The target is a DUF4160 domain-containing protein from Anaerovibrio, or possibly one domain of it. Its binding site lies mainly along helices, with neighbouring strands and loops, and mixes hydrophobic and charged side chains.

Target sequence: MPTVIKLGAYTIFIWTNDHEPVHVHVCKGSPHENATKIMVPADGSPYVEHNKDKIPNKDMKTILRWIAQNKGRIYLMWYRIHQD

The starting binder is an 84-residue miniprotein with three helices: SDPDVISDEELLREGAQMIEDLERKIAALEAAGGRESPEYRAKYSKYMSDLSTLRRAYPNAEQSPDKNREIEAEMAAEAAASSS

The predicted pose of the binder on its target:
């Protein structure tokens, strides 16, 4: 179960078979392969790797703000999912 | 509410457990000796890095609930507005 949060119409999630650097995916509705990818560096602001799900800029700004304020939760989730 | 999403309480409990497990692993490594070996150095470096990351992540995850509510409310309002 890789869902970090459901934020309005968006789902932010982490694939179980992903590798560092730490990142999350965002899609409208249910998780899928073309979900937008956002990098979450430990020291720095989150940034968009690609926006394949074509999330509008207004929503993207709010999503990036949520991610920036929740880096701790994201990192706990990442380590929980990718132990060892 | 959503059974597929880990609660904040459960995530923090698991986060605390991950931190305690790393502390135990480091203590065992220090007690066993062999600090000059490459294997010791690699394990020590990795455990210390992970511990540092999780120790920083945990209090951030604990302190975010108020800001999460505001952003979540903003995204919910945006979703409702776009449906009209």
């Amino acid at each position: 179960m890789p869902t970090v949060i459901k934020l309005g119409a968006y789902t932010i999630f982490i694939w179980t078979n992903d590798h560092e650097p730490v990142h999350v995916h965002v899609c409208k509705g249910s998780p899928h392969e073309n979900a937008t990818k956002i990098m979450v560096p430990a020291d720095g602001s989150p940034y968009v790797e690609h926006n394949k799900d074509k999330i509008p800029n207004k929503d993207m700004k709010t999503i990036l703000r949520w991610i920036a304020q929740n880096k701790g939760r994201i990192y706990l989730m990442w380590y929980r999912i990718h132990q060892d | 509410s959503d059974p597929d999403v880990i609660s904040d309480e459960e995530l923090l409990r698991e986060g605390a457990q991950m931190i305690e497990d790393l502390e135990r692993k480091i203590a065992a490594l220090e007690a066993a000796g062999g600090r000059e070996s490459p294997e010791y150095r690699a394990k020590y470096s990795k455990y210390m890095s992970d511990l540092s990351t999780l120790r920083r992540a945990y209090p951030n995850a604990e302190q975010s609930p108020d800001k999460n509510r505001e952003i979540e409310a903003e995204m919910a309002a945006e979703a409702a507005a776009s449906s009209s």

Every structure and every effect on binding described here is computed, not measured. Each trial mutates the parent, meaning the best binder so far, and is compared with it.

What happens with D2N and E72H? Binder D2 forms a salt bridge with target K6, and E72 rests against target L7. Predicted affinity is essentially unchanged, and the parent stays. N2 gives up the bridge, while H72 keeps the L7 contact and hydrogen-bonds to target W66. Either the changes offset each other or neither matters much.

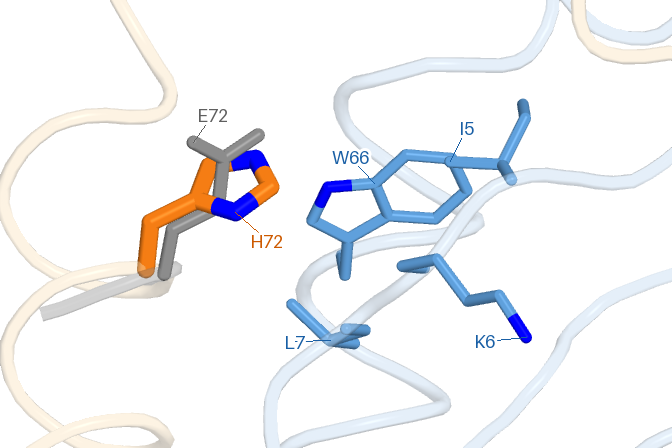
E72H beside target I5, K6, L7 and W66, with the old side chain gray, the new one orange and target residues blue. The close-ups each come from a single predicted structure, whose polar contacts are dashed; the text follows the consensus of the predictions, so the two can differ.

How do A61H, S64A and E78K fare? Binder A61 touches target G72, R73 and L76, S64 hydrogen-bonds to the backbone of target Q69, and E78 pairs with target K58 but sits near the acidic D59. The predicted effect is positive, and this becomes the parent. H61 makes a backbone hydrogen bond with target R73, A64 leans on Q69, and K78 bridges to D59. Turning repulsion into attraction plausibly helps, though no mutation is isolated.

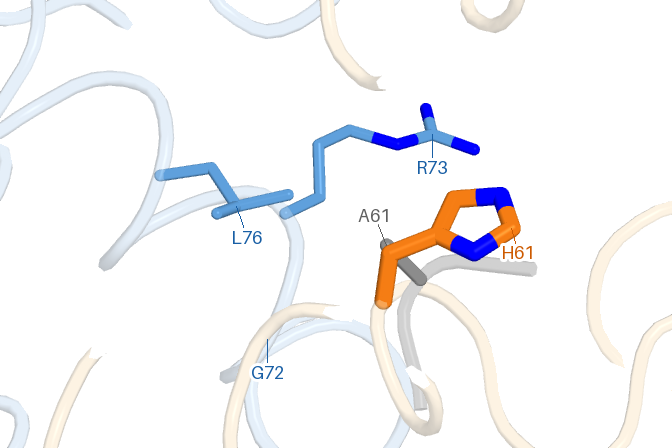
A61H with target G72, R73 and L76.

What comes of L22T, E62A and S82E? Binder L22 and S82 have no lasting hold on the target, and E62 only grazes its Q69 and N70. The variant ranks better, and all three mutations are carried forward. T22 and A62 stay clear, while E82 forms a salt bridge with target K28. That pair and renewed contacts from binder N60 and H61 to target G72 may contribute.

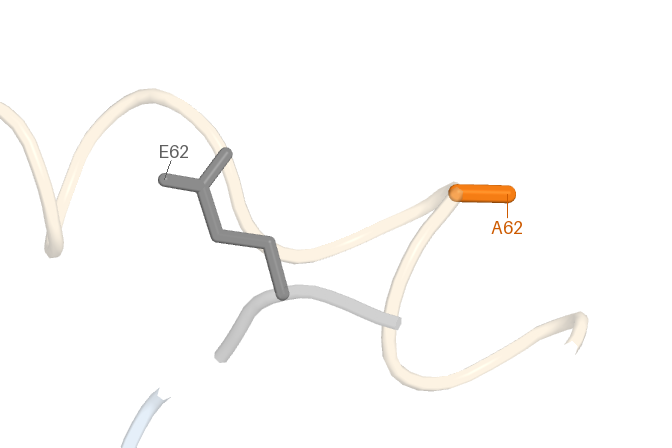
E62A, with the old binder laid onto the new pose and no target residue near enough to draw.

What do L54Y and K67Q do? Binder L54 lies against target Y79, and K67 brushes target Q69. The pair is expected to reduce affinity greatly and is dropped. Y54 still meets Y79 and Q67 hydrogen-bonds to Q69, but binder D2 and V5 lose their contacts with target K6 and T3. The larger ring may disturb the fit, although the local contacts do not explain the loss.

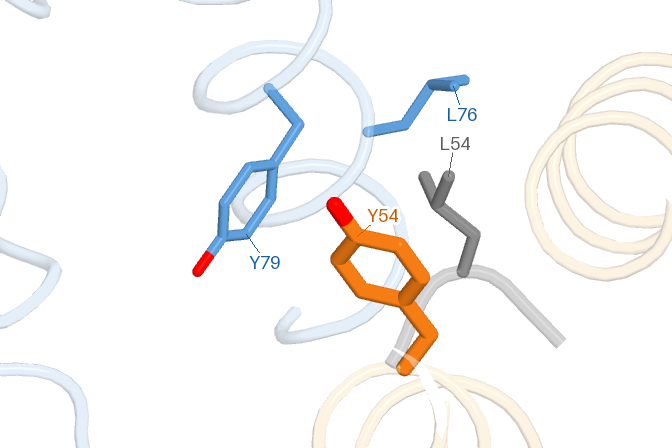
L54Y with target L76 and Y79.

How about L11I, R56S and A79R? Binder L11 nestles among target R73, L76 and M77, R56 bridges to target D43, and A79 sits against target G8 and A9. This variant ranks far worse and is discarded. The modelled complex is too uncertain to assign contacts. Isoleucine's different branching or arginine's bulk in a close-fitting spot could be responsible.

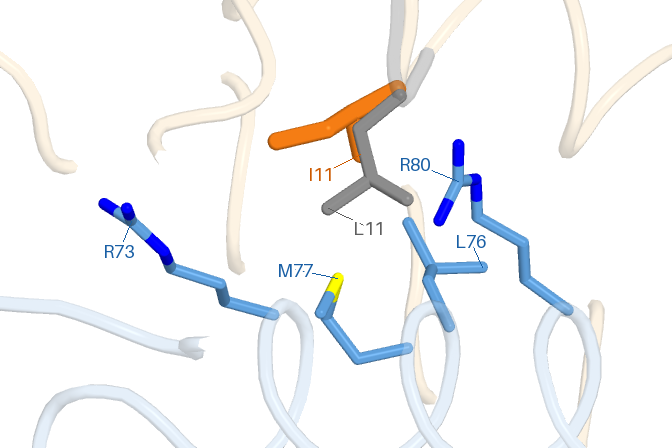
L11I laid onto the parent's pose, with target R73, L76, M77 and R80.

What if H61A, A64S and K78E restore the starting residues? Binder H61 now lies against target G72, R73 and L76, A64 grazes target Q69, and K78 pairs with target D59. Predicted affinity is much lower, so the parent stands. A61 misses L76, S64 makes only faint contact, and E78 faces D59 with a like charge. This supports the earlier trio as a group, without apportioning credit.

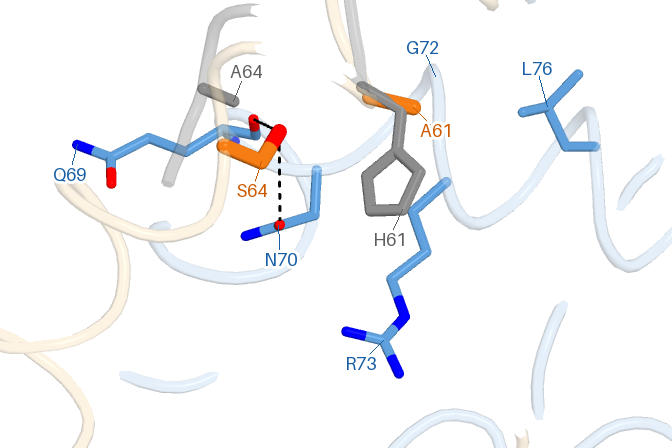
H61A and A64S with target Q69, N70, G72, R73 and L76.

What follows from L12I, E72I and K78R? Binder L12 skims target L76, E72 touches target I5 and L7 and hydrogen-bonds to W66, and K78 bridges to target D59. The combination is expected to hurt badly and is not kept. I12 is out of reach, and I72 keeps the packing but cannot make the hydrogen bond. R78 retains its bridge and hydrogen-bonds to target T62 and the K58 backbone, yet approaches K58's positive charge. That repulsion or the lost W66 bond may outweigh the gains.

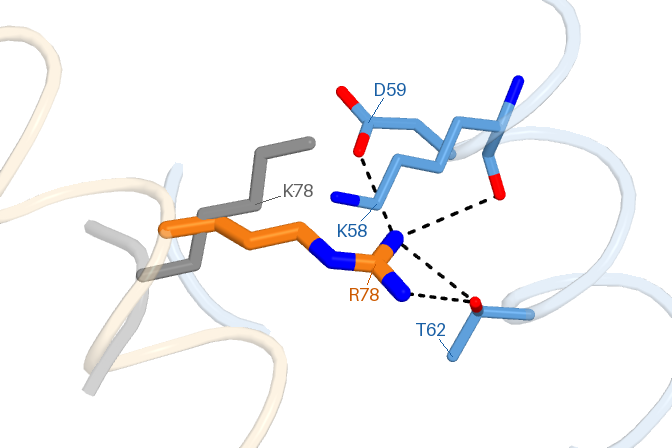
K78R with target K58, D59 and T62.

Where do P59R and E70P lead? Neither binder residue makes a persistent contact with the target. The mutations are expected to enhance affinity, and the variant becomes the parent. R59 and P70 also stay off the target, while binder I6 gains a backbone hydrogen bond to target R73. Proline restricts the backbone, so the binder's shape may be involved, but the contacts offer no clear explanation.

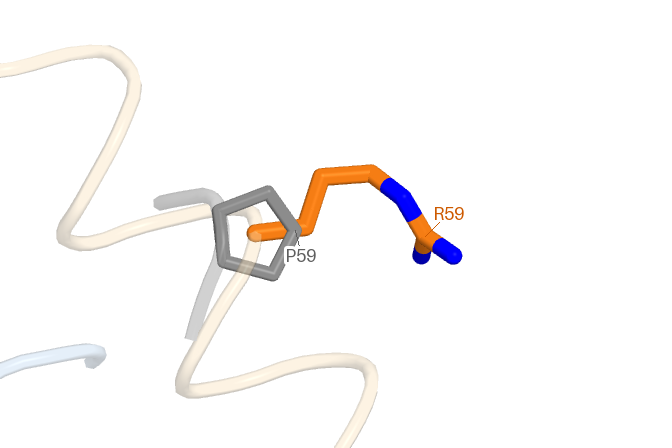
P59R, with no target residue near enough to draw.

What is the effect of M18H, Y58A and E72I? Binder M18 spans target L76, Y79, R80 and Q83, Y58 brushes target L76, and E72 meets target L7 and W66, hydrogen-bonding to the latter. The predicted effect is strongly negative, and the parent remains. H18 only grazes Q83, A58 loses touch, and I72 drops the hydrogen bond. Binder D50 and T53 also leave target Y79, suggesting that this hydrophobic patch loosens.

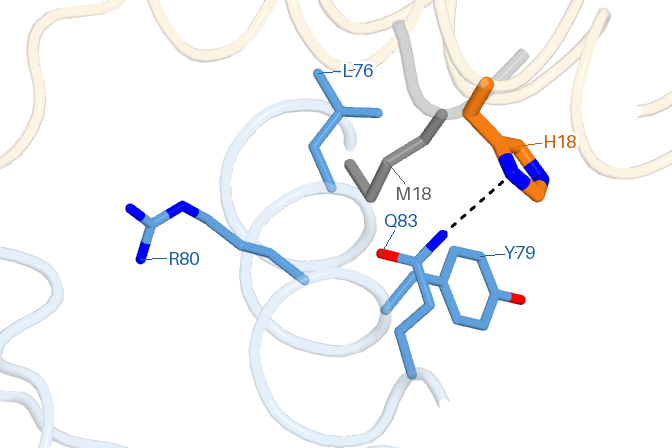
M18H with target L76, Y79, R80 and Q83.

How does the binder respond to D8Y, M18Y and M75K? Its D8 bridges to target R73, M18 covers the patch around target L76, and M75 lies against target L7, Y10 and T62. The variant ranks much worse and is set aside. The binder shifts position, Y8 hardly reaches R73, Y18 misses L76, and K75 disengages. A charged side chain probably suits the largely nonpolar site of M75 poorly, but any of the three could contribute.

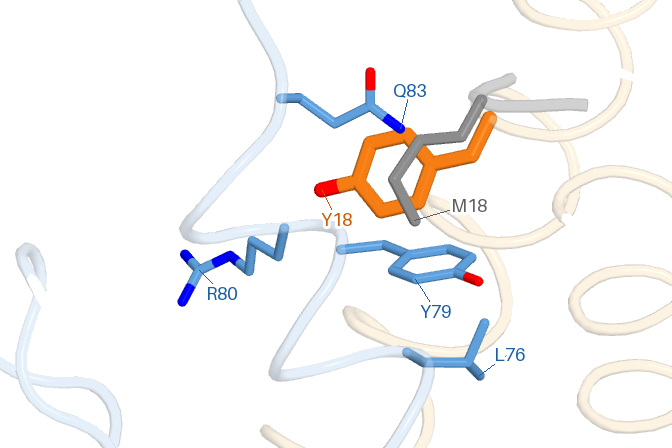
M18Y with target L76, Y79, R80 and Q83.

What about E14D, A57M and E74K? Binder E14 pairs with target R80, A57 touches target G72 and L76, and E74 pairs with target R65. The predicted effect is roughly neutral, leaving the parent in place. D14 preserves its salt bridge, and M57 reaches target A42, K71, G72 and Y75, while K74 puts a positive charge near R65. Broader packing may offset that repulsion.

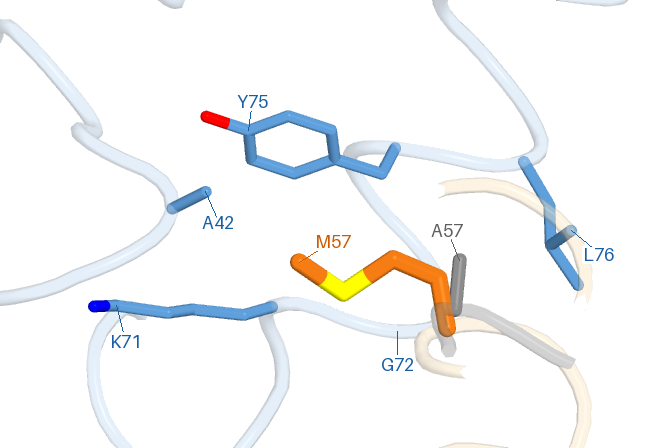
A57M with target A42, K71, G72, Y75 and L76.

What do I6F, E14N and T53V bring? Binder I6 touches target R80 and hydrogen-bonds through its backbone to R73, E14 bridges to R80, and T53 rests on target Y75 and Y79. Predicted affinity is lower, and none is kept. F6 trades its contacts for target M77, N14 touches R80 without a charge, and V53 packs as before. A weaker hold on the two arginines is a plausible cause.

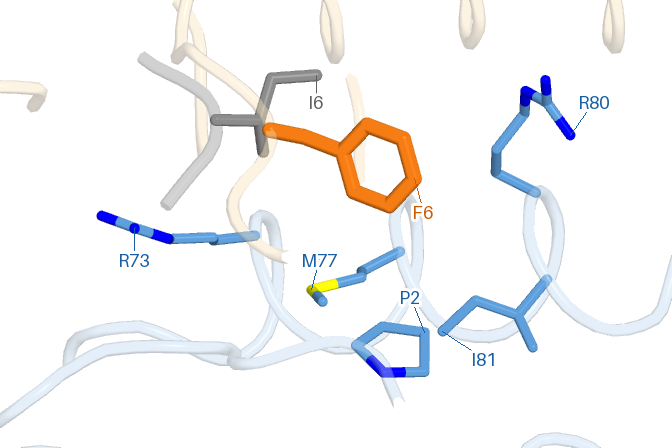
I6F with target P2, R73, M77, R80 and I81.

How do D2R, E14I and M75H turn out? Binder D2 and E14 pair with target K6 and R80, and M75 contacts target L7, Y10 and T62. These are expected to hurt, so the parent is retained. R2 leaves the interface, I14 touches R80 without a salt bridge, and H75 keeps only T62. Binder E72 also loses target W66, so both charge pairing and helix 3 packing appear to suffer.

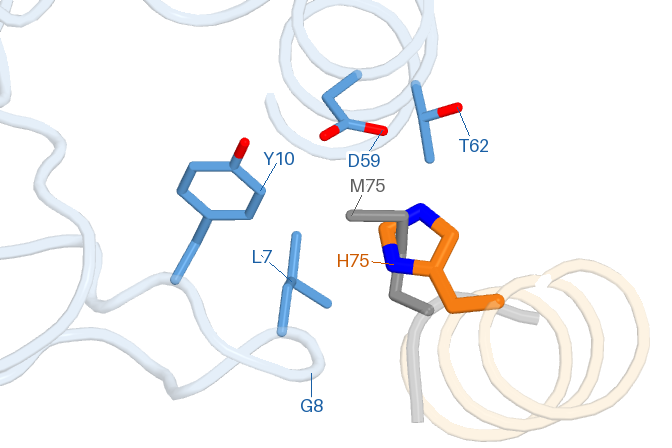
M75H with target L7, G8, Y10, D59 and T62.

What results from D2N, A42R and S52A? Binder D2 bridges to target K6, whereas binder A42 and S52 have no regular partner on the target. Predicted affinity hardly moves, and the parent stays. N2 only brushes K6, and R42 and A52 remain out of contact. This salt bridge again looks dispensable.

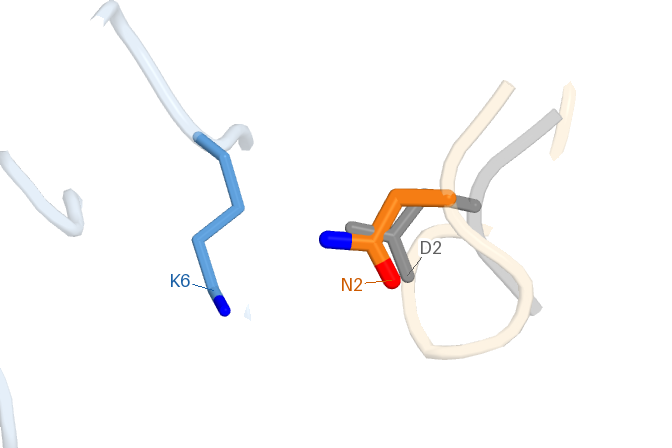
D2N with target K6.

What happens with L11A and R56K? Binder L11 sits among target R73, L76 and M77, while R56 bridges to target D43 and hydrogen-bonds to the backbone of target A42. A large drop in affinity is predicted, and the pair is discarded. A11 scarcely reaches L76, and K56 only grazes D43. Shrinking leucine probably leaves a gap on a hydrophobic surface, though the two effects are not separated.

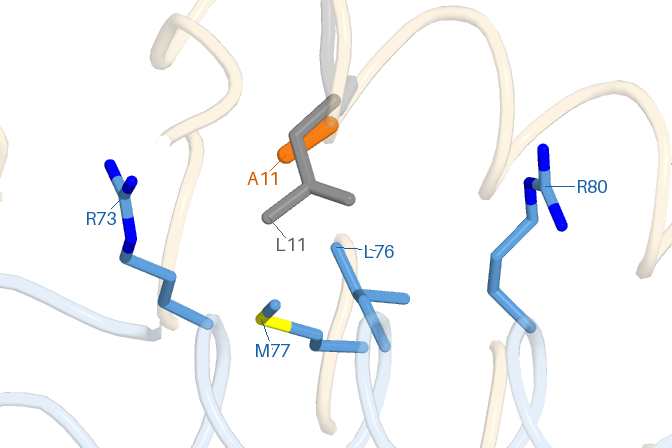
L11A with target R73, L76, M77 and R80.

How do D2N, A57E and E74Q compare with the parent? Binder D2 and E74 pair with target K6 and R65, and A57 lies against target G72 and L76. The variant ranks worse and is dropped. N2 and Q74 lose their bridges. E57 touches target Y75 and hydrogen-bonds to the G72 backbone, while binder N60 loses G72 and R56 its bridge to target D43. Since D2N and E74K appeared in neutral variants, a charge at 57 is the likelier problem.

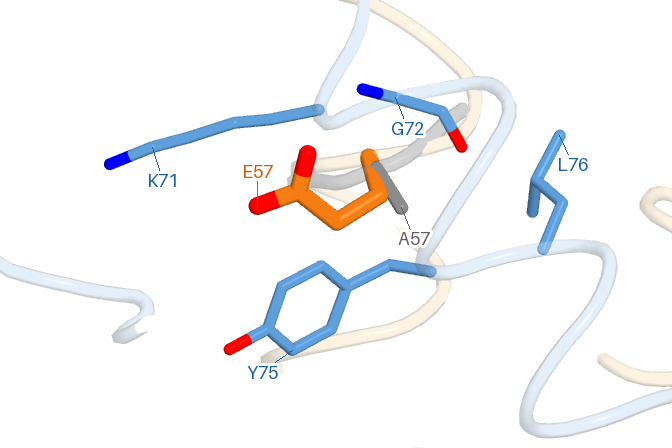
A57E with target K71, G72, Y75 and L76.

What do D2Y and K78M do? Binder D2 forms a salt bridge with target K6, and K78 with target D59. They are expected to reduce affinity, and neither is adopted. Y2 skims K6, and M78 skims target K58 and D59. Because D2N loses its bridge at little predicted cost, the missing charge at 78 is the stronger suspect.

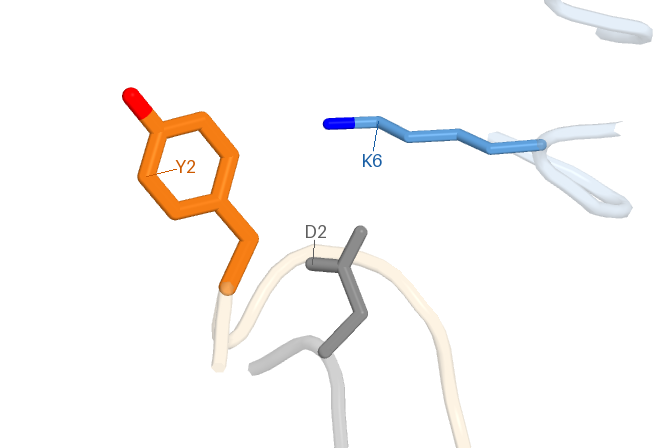
D2Y with target K6.

What comes of R56E and E72Q? Binder R56 holds target D43 and the A42 backbone, while E72 touches target L7 and hydrogen-bonds to W66. No appreciable change in affinity is predicted, so the parent stands. E56 disengages, and Q72 keeps both the L7 contact and the hydrogen bond. Position 72 seems to need polarity more than charge. R56 looks expendable, which points to L11A as the cause of the earlier L11A and R56K loss.

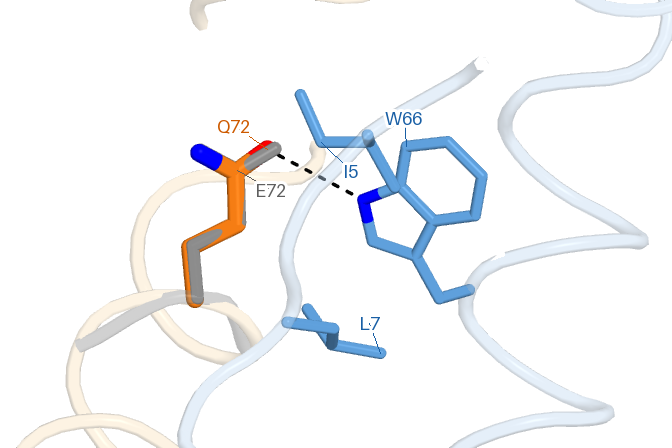
E72Q with target I5, L7 and W66.

What is the effect of I6S, A57T and N68G? Binder I6 contacts target R73 and R80, A57 touches target G72 and L76, and N68 hydrogen-bonds to target N70. Predicted affinity falls steeply, and the variant is not kept. S6 hydrogen-bonds to R80 but loses R73, T57 moves to target Y75, and G68 makes only glancing contacts. Lost packing and a more flexible helix 3 may both contribute.

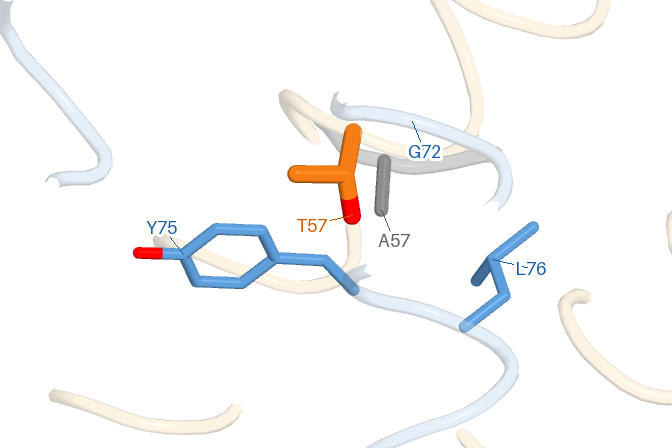
A57T with target G72, Y75 and L76.

The best design overall carries L22T, P59R, A61H, E62A, S64A, E70P, E78K and S82E. It ranks far better than the start, and its interface is predicted with confidence.

Final sequence: SDPDVISDEELLREGAQMIEDTERKIAALEAAGGRESPEYRAKYSKYMSDLSTLRRAYRNHAQAPDKNRPIEAEMAAKAAAESS

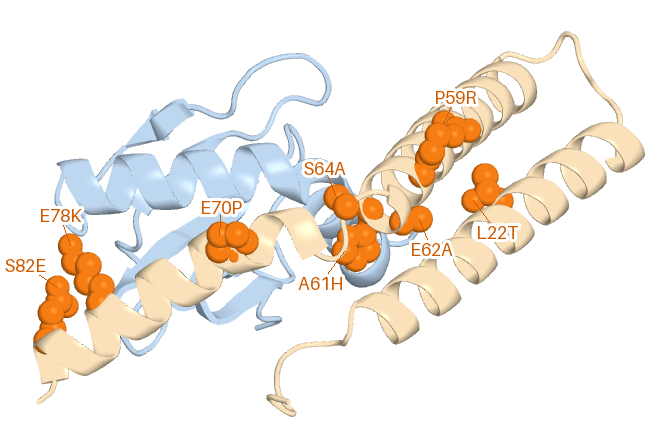
The final complex, with the target pale blue, the binder pale orange and side chains that differ from the start as orange spheres.

The predictions favor hydrophobic coverage of the target helix bearing L76, M77 and Y79, supplied by binder L11, M18 and L54, with H61 beside target G72 and R73. They also favor M75 against target L7 and Y10, and I6 beside target R80. At binder position 72, a polar side chain that hydrogen-bonds to target W66 is preferred, with glutamate, glutamine and histidine all tolerated.

Among charges, the predictions favor lysine at binder position 78 facing target D59 and an acid at 14 facing target R80. Binder E82 and D8 add bridges to target K28 and R73, while those from D2, R56 and E74 appear less important.

The mutations to avoid are those that shrink or reshape binder L11, replace M18 or L54 with rings, put polar groups at 75, remove polarity at 72, or place an acid at 57 or 78. Each was tested alongside other mutations, so these preferences remain inferences from predicted binding.